Mutations in an antibody Fv directed at a VOC family protein

The binder covers a stretch of β-strands and adjoining loops on a VOC family protein from Verrucomicrobiota. This surface mixes aromatic and methionine side chains with threonines and acidic residues. None of these binders has been made or assayed, so all structures and binding effects are predictions.

Target: MKVTELAFSCYPVTDMARSIAFYEGILGLTKTMDHEMPDGSGHWVEFDIGAGTLSLGKTPGWDPSPAGCTVGLEVDDFDAAVAQVKAAGVTINMGPIETPVCHMLMISDPDGSPLIIHKRKPGHA

Starting Fv: VH: EVQLVESGGGLVQPKGSLKLSCAASGFTLSDFDMNWVRQAPGKGLEWVARIRSRAHDYATYYADSVKDRFTISRDDSQSMLYLQMNNLKTEDTAMYYCVRSKKHYFYGPELVILKYWGQGTLVTVSA VL: DIQMTQSTSSLSASLGDRVTISCRASQDIDKYLNWYQQKPDGTVKVLIYYAYILQSGVPSRFSGSGSGTDYSLTISNLEQEDIATYFCQQAYSDLWTFGGGTKLEIK

Predicted complex (target, then binder):
Amino acid sequence: MKVTELAFSCYPVTDMARSIAFYEGILGLTKTMDHEMPDGSGHWVEFDIGAGTLSLGKTPGWDPSPAGCTVGLEVDDFDAAVAQVKAAGVTINMGPIETPVCHMLMISDPDGSPLIIHKRKPGHA
Amino acid sequence: EVQLVESGGGLVQPKGSLKLSCAASGFTLSDFDMNWVRQAPGKGLEWVARIRSRAHDYATYYADSVKDRFTISRDDSQSMLYLQMNNLKTEDTAMYYCVRSKKHYFYGPELVILKYWGQGTLVTVSA
Amino acid sequence: DIQMTQSTSSLSASLGDRVTISCRASQDIDKYLNWYQQKPDGTVKVLIYYAYILQSGVPSRFSGSGSGTDYSLTISNLEQEDIATYFCQQAYSDLWTFGGGTKLEIK
Repeated sequence: MKVTELAFSCYPVTDMARSIAFYEGILGLTKTMDHEMPDGSGHWVEFDIGAGTLSLGKTPGWDPSPAGCTVGLEVDDFDAAVAQVKAAGVTINMGPIETPVCHMLMISDPDGSPLIIHKRKPGHA
Repeated sequence: EVQLVESGGGLVQPKGSLKLSCAASGFTLSDFDMNWVRQAPGKGLEWVARIRSRAHDYATYYADSVKDRFTISRDDSQSMLYLQMNNLKTEDTAMYYCVRSKKHYFYGPELVILKYWGQGTLVTVSA
Repeated sequence: DIQMTQSTSSLSASLGDRVTISCRASQDIDKYLNWYQQKPDGTVKVLIYYAYILQSGVPSRFSGSGSGTDYSLTISNLEQEDIATYFCQQAYSDLWTFGGGTKLEIK
């Protein structure tokens, strides 16, 4: 087996409108797909991040967890991102943290799913 | 923004050859699958060829109508897509479009659409 | 190859009408079916993918349905800008094929 790319990631959500307000409205991601099944069996939303895709799913039996997978999001301006996260009242689990090579801020989405806001320092990639 | 500009079309005799080019900008070409789609005058759309991204080892696919006569290739460092057309036939007369695919992942399955189209370049094969 | 058939090659309708365009595949394509619009100036855009998912930015008067071998595109409340040719396309196999197209004219 040869893994050739990280094609997409997905988070379970409990309230899609609230999650869209977070990922698109606060994090500024570009929504490229939003489809709700007429029978209520699911609701799927996608955001572009460069060539990659971050997805949200509202599906019975698929529940968010604070112990789940964490996506790292590289940003252009870390200080601005920290200010924006604080101003919007986003839950901060840890940070800001500075290391010799990067800056990090550990946050939660509206369902408690973890994400990391990340910025590499110049010359340390 | 995604921009695709085709060139190299023109008039050519049957059994002749022609090489089409597509200049890509606004994205990193190596990350994406690329296609050629053609449309004969007054006719419908026909997918011609696809070349996969670097992650998929640049695998190529061809419609049966052009297999063994056409070769799709890319130069990612120059952001160029090419279509080498050999042994041309009158039925190859068409507008040729450079097209970038877009992928969606609705609950896992890879859903692929032909989303970003160039303006096309006209190839006329006539005696 | 999977053959895609649009049995109606051209179609005339009035503004405000509801129009349905059919597409049949030569085998079960499990909803891997896209719909494209080509305007008279030659520009092409995707309207619907996976049989029923509306592409971002496409008006909600467009809808798609179907499964197995039989699919349809519906345009409700027809507008002048909907003058175009509509193509279905299967994305089930690695060798993609289009239907022959259905030209829509408004009277």

Numbering is sequential along each chain. Binder residues are marked heavy or light, and unmarked residues belong to the target. Initially, heavy CDR-H3 lies across Phe8, Met33, Trp44 and Glu46, while heavy CDR-H1 meets Ala51, heavy CDR-H2 reaches Glu5, and light CDR-L2 covers Met33 and His35. Each candidate is made from, and compared with, the parent sequence, meaning the best design so far.

The model suggests that heavy H104M leaves affinity far lower than before. The histidine rests against Thr32 and hydrogen-bonds to Glu46. Methionine cannot donate that bond, a plausible cause, although the candidate has no reliable modelled pose to inspect.

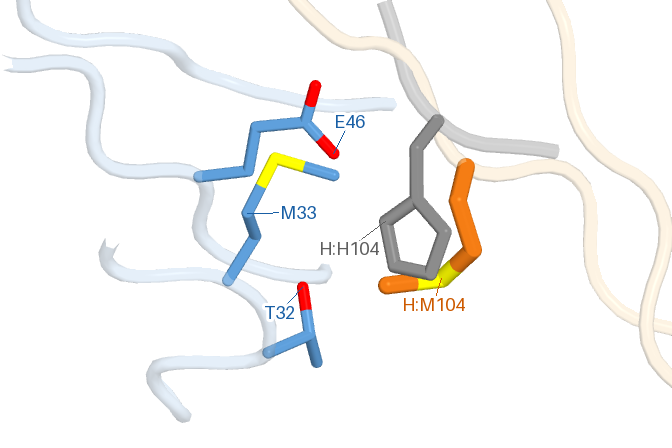
Heavy H104M beside Thr32, Met33 and Glu46, with the old side chain gray, the new one orange and target residues blue. The close-ups each come from a single predicted structure, whose polar contacts are dashed; the discussion ignores those that don't recur across predictions.

The predicted effect of heavy Y105L + light Y49G is greatly reduced target engagement. Heavy Tyr105 lies against Ala7, Phe8 and Thr53 and makes backbone hydrogen bonds to Trp44 and Glu46, whereas light Tyr49 only grazes Thr32 and Met33. The candidate cannot be placed confidently, and either lost ring could be responsible.

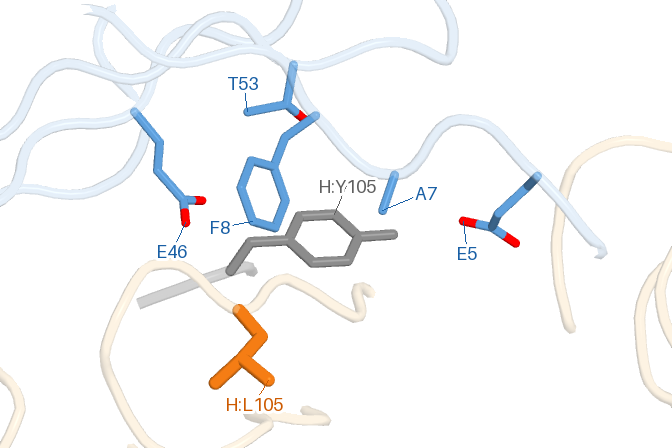
Heavy Y105L with Ala7, Phe8, Glu46 and Thr53.

If heavy A55S + light Y52D is applied, binding is expected to stay about level. The serine turns alanine's marginal contacts into packing on Thr4 and a hydrogen bond to Glu5, while the aspartate largely gives up tyrosine's contact with His35. Light Tyr49 also settles onto Met33. Gains and losses may cancel, and the parent sequence is retained.

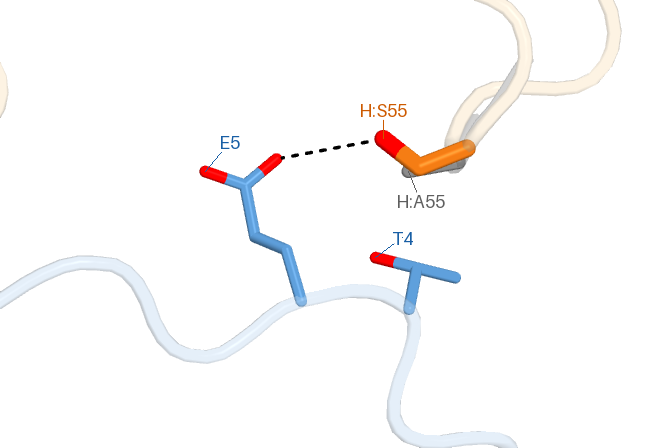
Heavy A55S with Thr4 and Glu5.

Modelling suggests that heavy D57L + heavy Y105K leaves affinity far below that of the parent sequence. Heavy Asp57 makes only glancing contact with Lys2, while heavy Tyr105 sits against Ala7, Phe8 and Thr53. Putting a charged lysine into that largely nonpolar site is a plausible cause, but the candidate yields no dependable pose, and the two mutations cannot be separated.

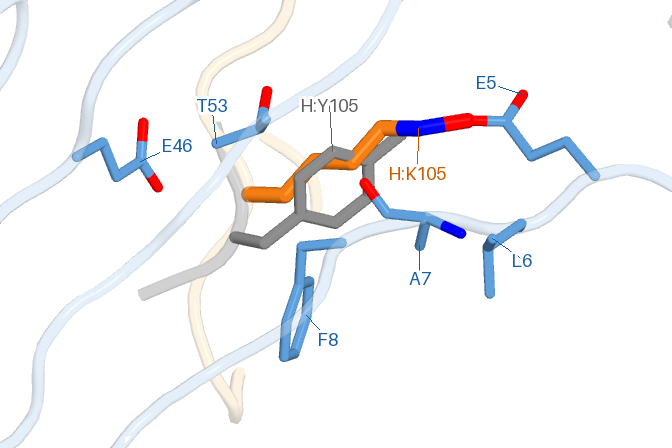
Heavy Y105K with Ala7, Phe8, Glu46 and Thr53.

For light Y49M + light I53Y, computed engagement is reduced. The methionine sits more firmly on Met33, and the new tyrosine covers Met33 and His35 as isoleucine does. Heavy His104 gains contact with Met33, but light Tyr52 loses its packing on His35, which may outweigh the gains.

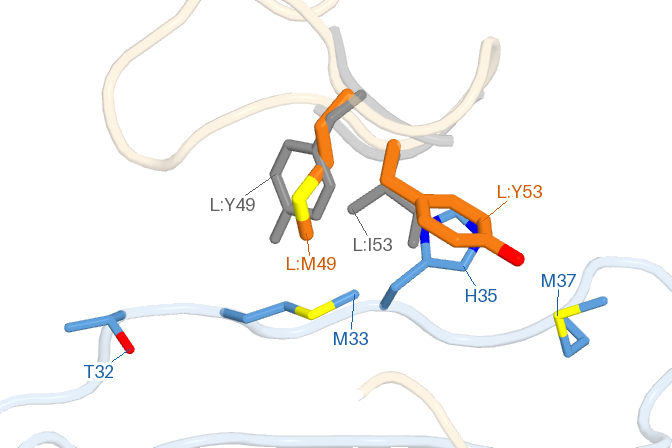
Light Y49M + light I53Y with Thr32, Met33 and His35.

If heavy F106I is applied, predicted binding goes down. Phenylalanine nestles among Met33, His35, Met37 and Trp44, whereas isoleucine merely brushes Met37, Trp44 and Glu46. Light Ile53 also loses Met33. The shorter, branched side chain probably underfills this largely nonpolar patch.

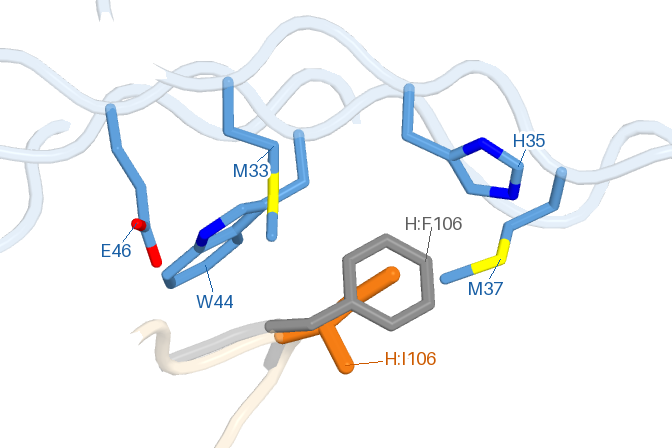
Heavy F106I with Met33, His35, Met37 and Trp44.

The model suggests that heavy L111I raises affinity, and this candidate becomes the parent sequence. Neither side chain touches the target consistently, so the contacts do not explain the gain at this CDR-H3 position.

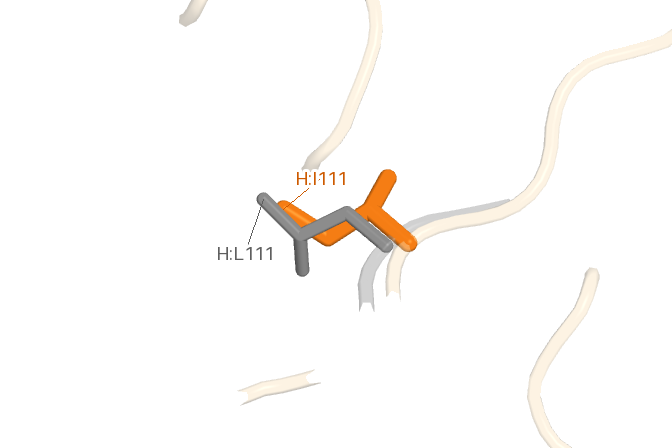
Heavy L111I, with no target residue near enough to draw.

Heavy A55S + light Y52F improves modelled engagement, and both mutations are carried forward. Here the serine, like alanine, only skims Thr4 and Glu5, and phenylalanine keeps tyrosine's packing on His35. The contacts reveal no cause, and neither mutation can be credited alone.

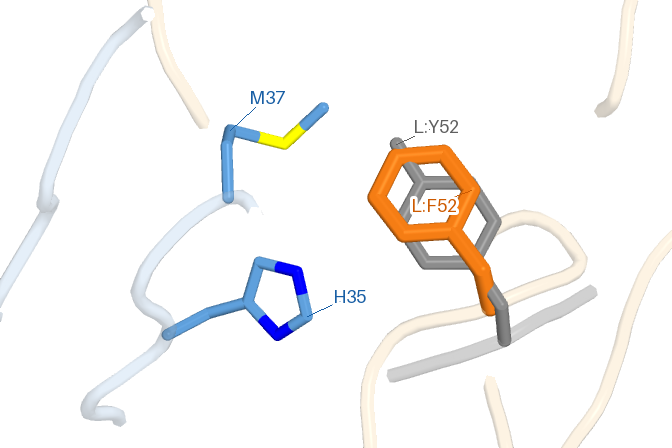
Light Y52F with His35 and Met37.

If heavy F106L + heavy Y107R is introduced, binding is expected to fall sharply. Leucine keeps Met33 and Trp44 but loses His35 and Met37, and light Ile53 again loses Met33. Arginine retains tyrosine's Trp44 packing and Thr59 hydrogen bond and adds Trp62, but gives up Gly42 and a hydrogen bond to the His43 backbone. Removing either ring may contribute.

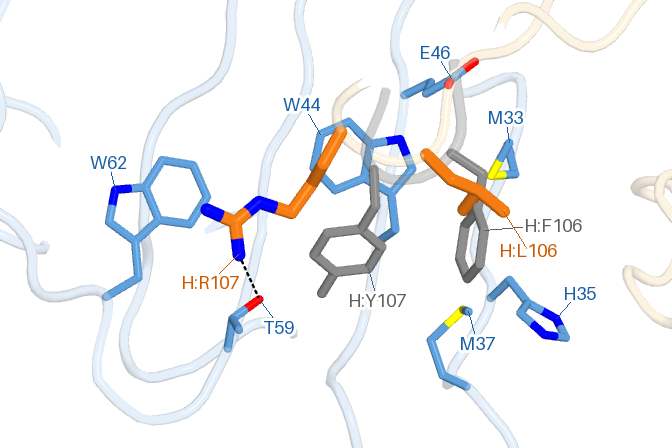
Heavy F106L + heavy Y107R with Met33, His35, Trp44, Thr59 and Trp62.

The model suggests that heavy Y107F leaves affinity about where it is, and the mutation is not kept. Phenylalanine lies against Gly42, His43 and Trp44 without tyrosine's hydrogen bonds to Thr59 and the His43 backbone. The ring therefore seems to matter more than the hydroxyl.

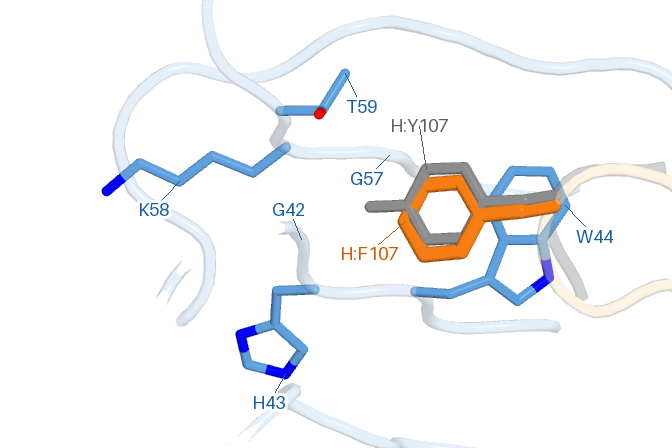
Heavy Y107F with Gly42, His43, Trp44 and Thr59.

Predicted engagement with heavy D57P is comparable to that of the parent sequence, which stands. Aspartate scarcely reaches Lys2 and proline makes no lasting contact, so this position appears to contribute little directly.

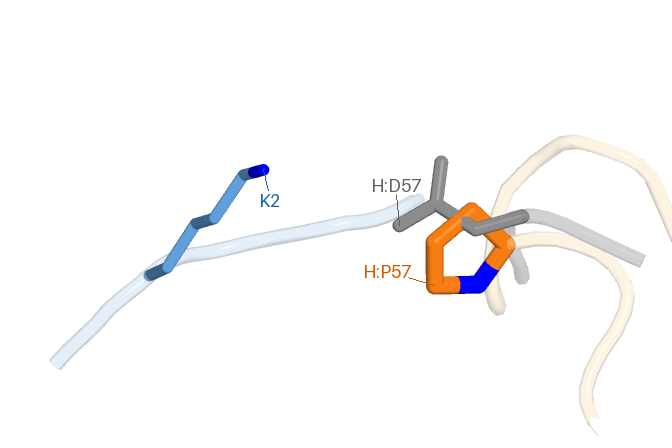
Heavy D57P with Lys2.

If light F52H is applied, computed binding goes down. Phenylalanine presses against His35, but histidine hardly meets it. The smaller, more polar ring is probably a poorer packing partner, consistent with aspartate's weak contact at this position.

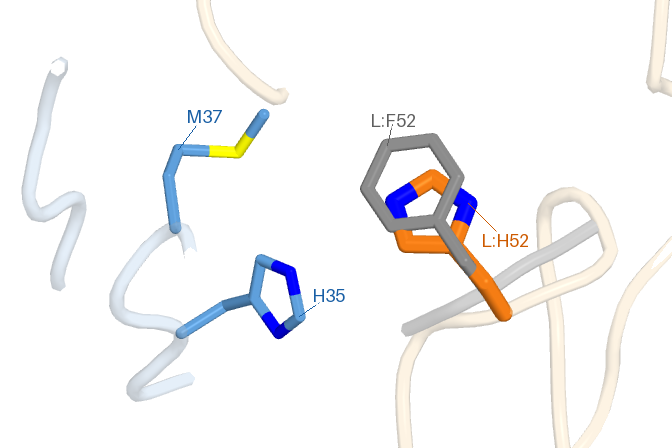
Light F52H with His35 and Met37.

According to the model, heavy Y107D lowers affinity. Aspartate keeps only Trp44, losing Gly42 and both hydrogen bonds, while heavy His104 loses a contact with Met33. Since phenylalanine does without those bonds, reduced packing or negative charge on an already acidic surface is the likelier cause.

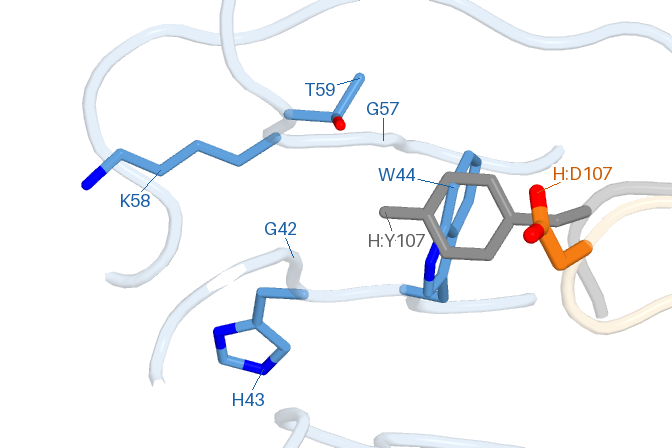
Heavy Y107D with Gly42, His43, Trp44 and Thr59.

The predicted effect of heavy K103A is reduced engagement. Lysine only grazes Glu5 and Glu46, alanine has no persistent contact, and heavy His104 slips off Met33. The positive charge may attract those glutamates without a fixed salt bridge, or the side chain may help position the loop.

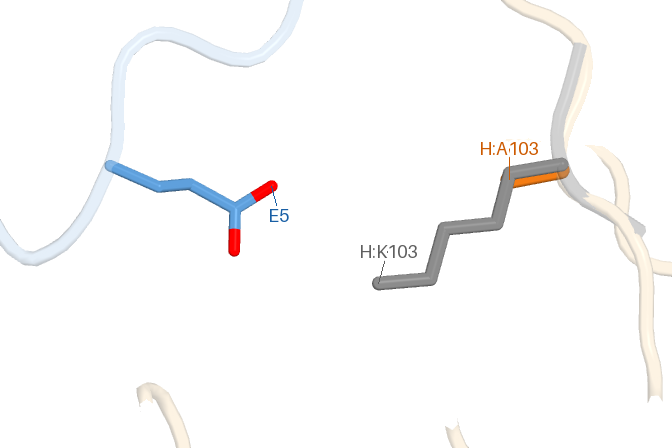
Heavy K103A with Glu5.

If light S56I is introduced, binding is expected to rise, and the candidate becomes the parent sequence. Serine's hydrogen bond to the Thr32 backbone gives way to isoleucine packing on Thr32 and Met33. Burying nonpolar surface here is plausibly worth more than a bond that water can also supply.

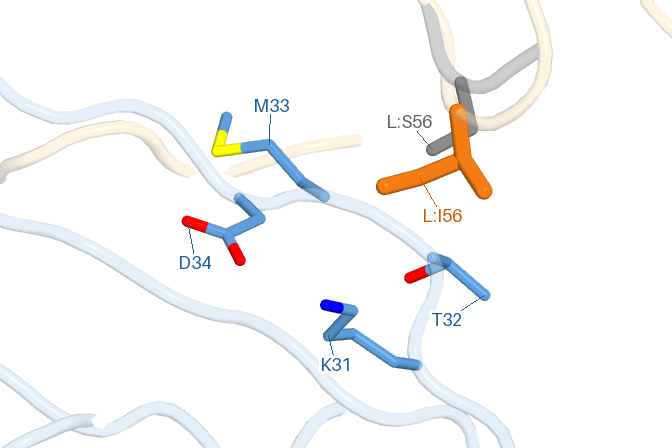
Light S56I with Lys31, Thr32, Met33 and Asp34.

The model suggests that heavy K102F + heavy Y107K leaves affinity lower. Phenylalanine touches Thr32 and Asp48 but cannot reproduce the salt bridge from heavy Lys102 to Asp48. The new heavy Lys107 keeps only Trp44 among tyrosine's partners, and heavy Phe32 loses Ala51. The cost cannot be divided between the mutations.

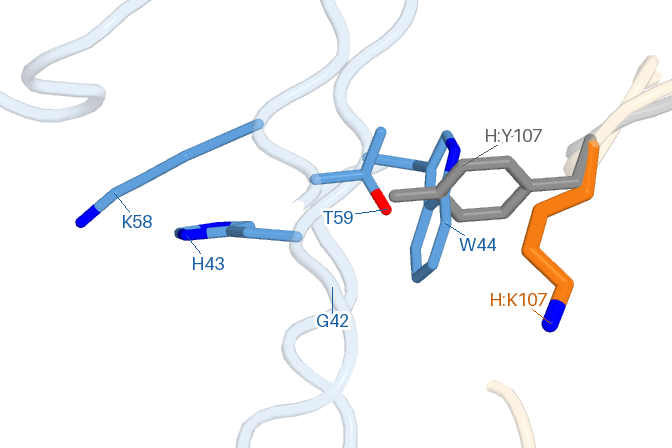
Heavy Y107K with Gly42, His43, Trp44 and Thr59.

For heavy Y105L alone, computed engagement is greatly reduced. Leucine preserves packing on Ala7 and Phe8 and the backbone hydrogen bond to Glu46, but misses Thr53, and heavy His56 loses its bond to Glu5. This site apparently needs tyrosine's reach or flat ring, which could also account for both earlier pairs that replace it.

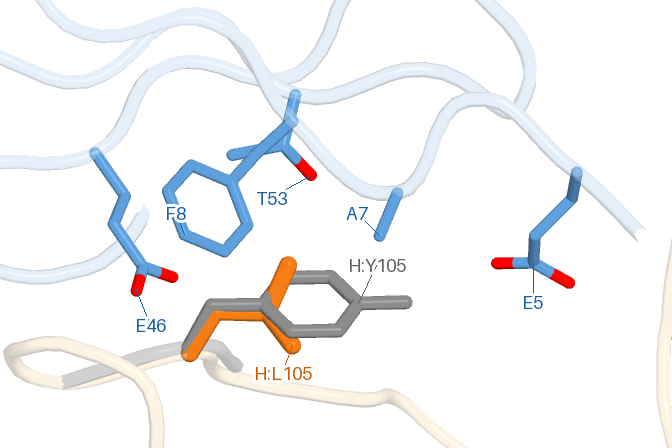
Heavy Y105L with Glu5, Ala7, Phe8 and Thr53.

The best design overall carries heavy A55S + heavy L111I + light Y52F + light S56I. It is predicted to bind far better than the starting Fv, with a confidently modelled interface in which heavy Ser55 and heavy His56 both hydrogen-bond to Glu5.

Final Fv: VH: EVQLVESGGGLVQPKGSLKLSCAASGFTLSDFDMNWVRQAPGKGLEWVARIRSRSHDYATYYADSVKDRFTISRDDSQSMLYLQMNNLKTEDTAMYYCVRSKKHYFYGPEIVILKYWGQGTLVTVSA VL: DIQMTQSTSSLSASLGDRVTISCRASQDIDKYLNWYQQKPDGTVKVLIYYAFILQIGVPSRFSGSGSGTDYSLTISNLEQEDIATYFCQQAYSDLWTFGGGTKLEIK

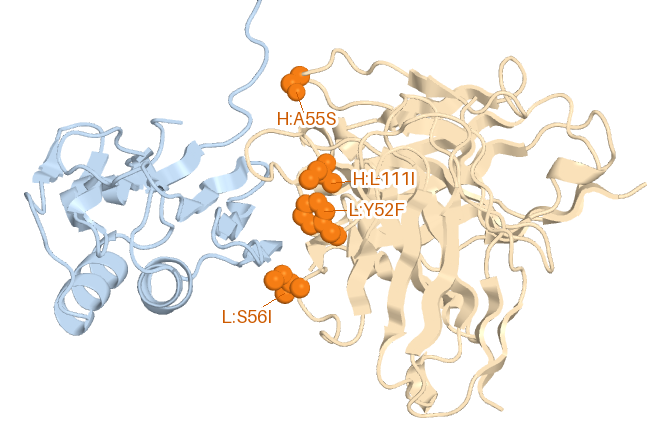
The final complex, with the target pale blue, the binder pale orange and side chains that differ from the start as orange spheres.

The predictions favor an aromatic core in CDR-H3: heavy Tyr105 against Ala7, Phe8 and Thr53, heavy Phe106 among Met33, His35, Met37 and Trp44, and tyrosine or phenylalanine at heavy 107 beside Trp44. Around it they favor hydrogen-bond donors and positive charge facing the target's acids, with heavy His104 at Glu46, heavy Lys103 nearby and, less certainly, heavy Lys102 at Asp48. On the light chain they prefer nonpolar packing, from light Phe52 on His35 and light Ile56 on Thr32 and Met33. Heavy Ile111 is favored without steady contact. The changes to avoid are aliphatic or charged replacements for the core rings, small polar residues at light 52, and removal of the partners of the acidic residues.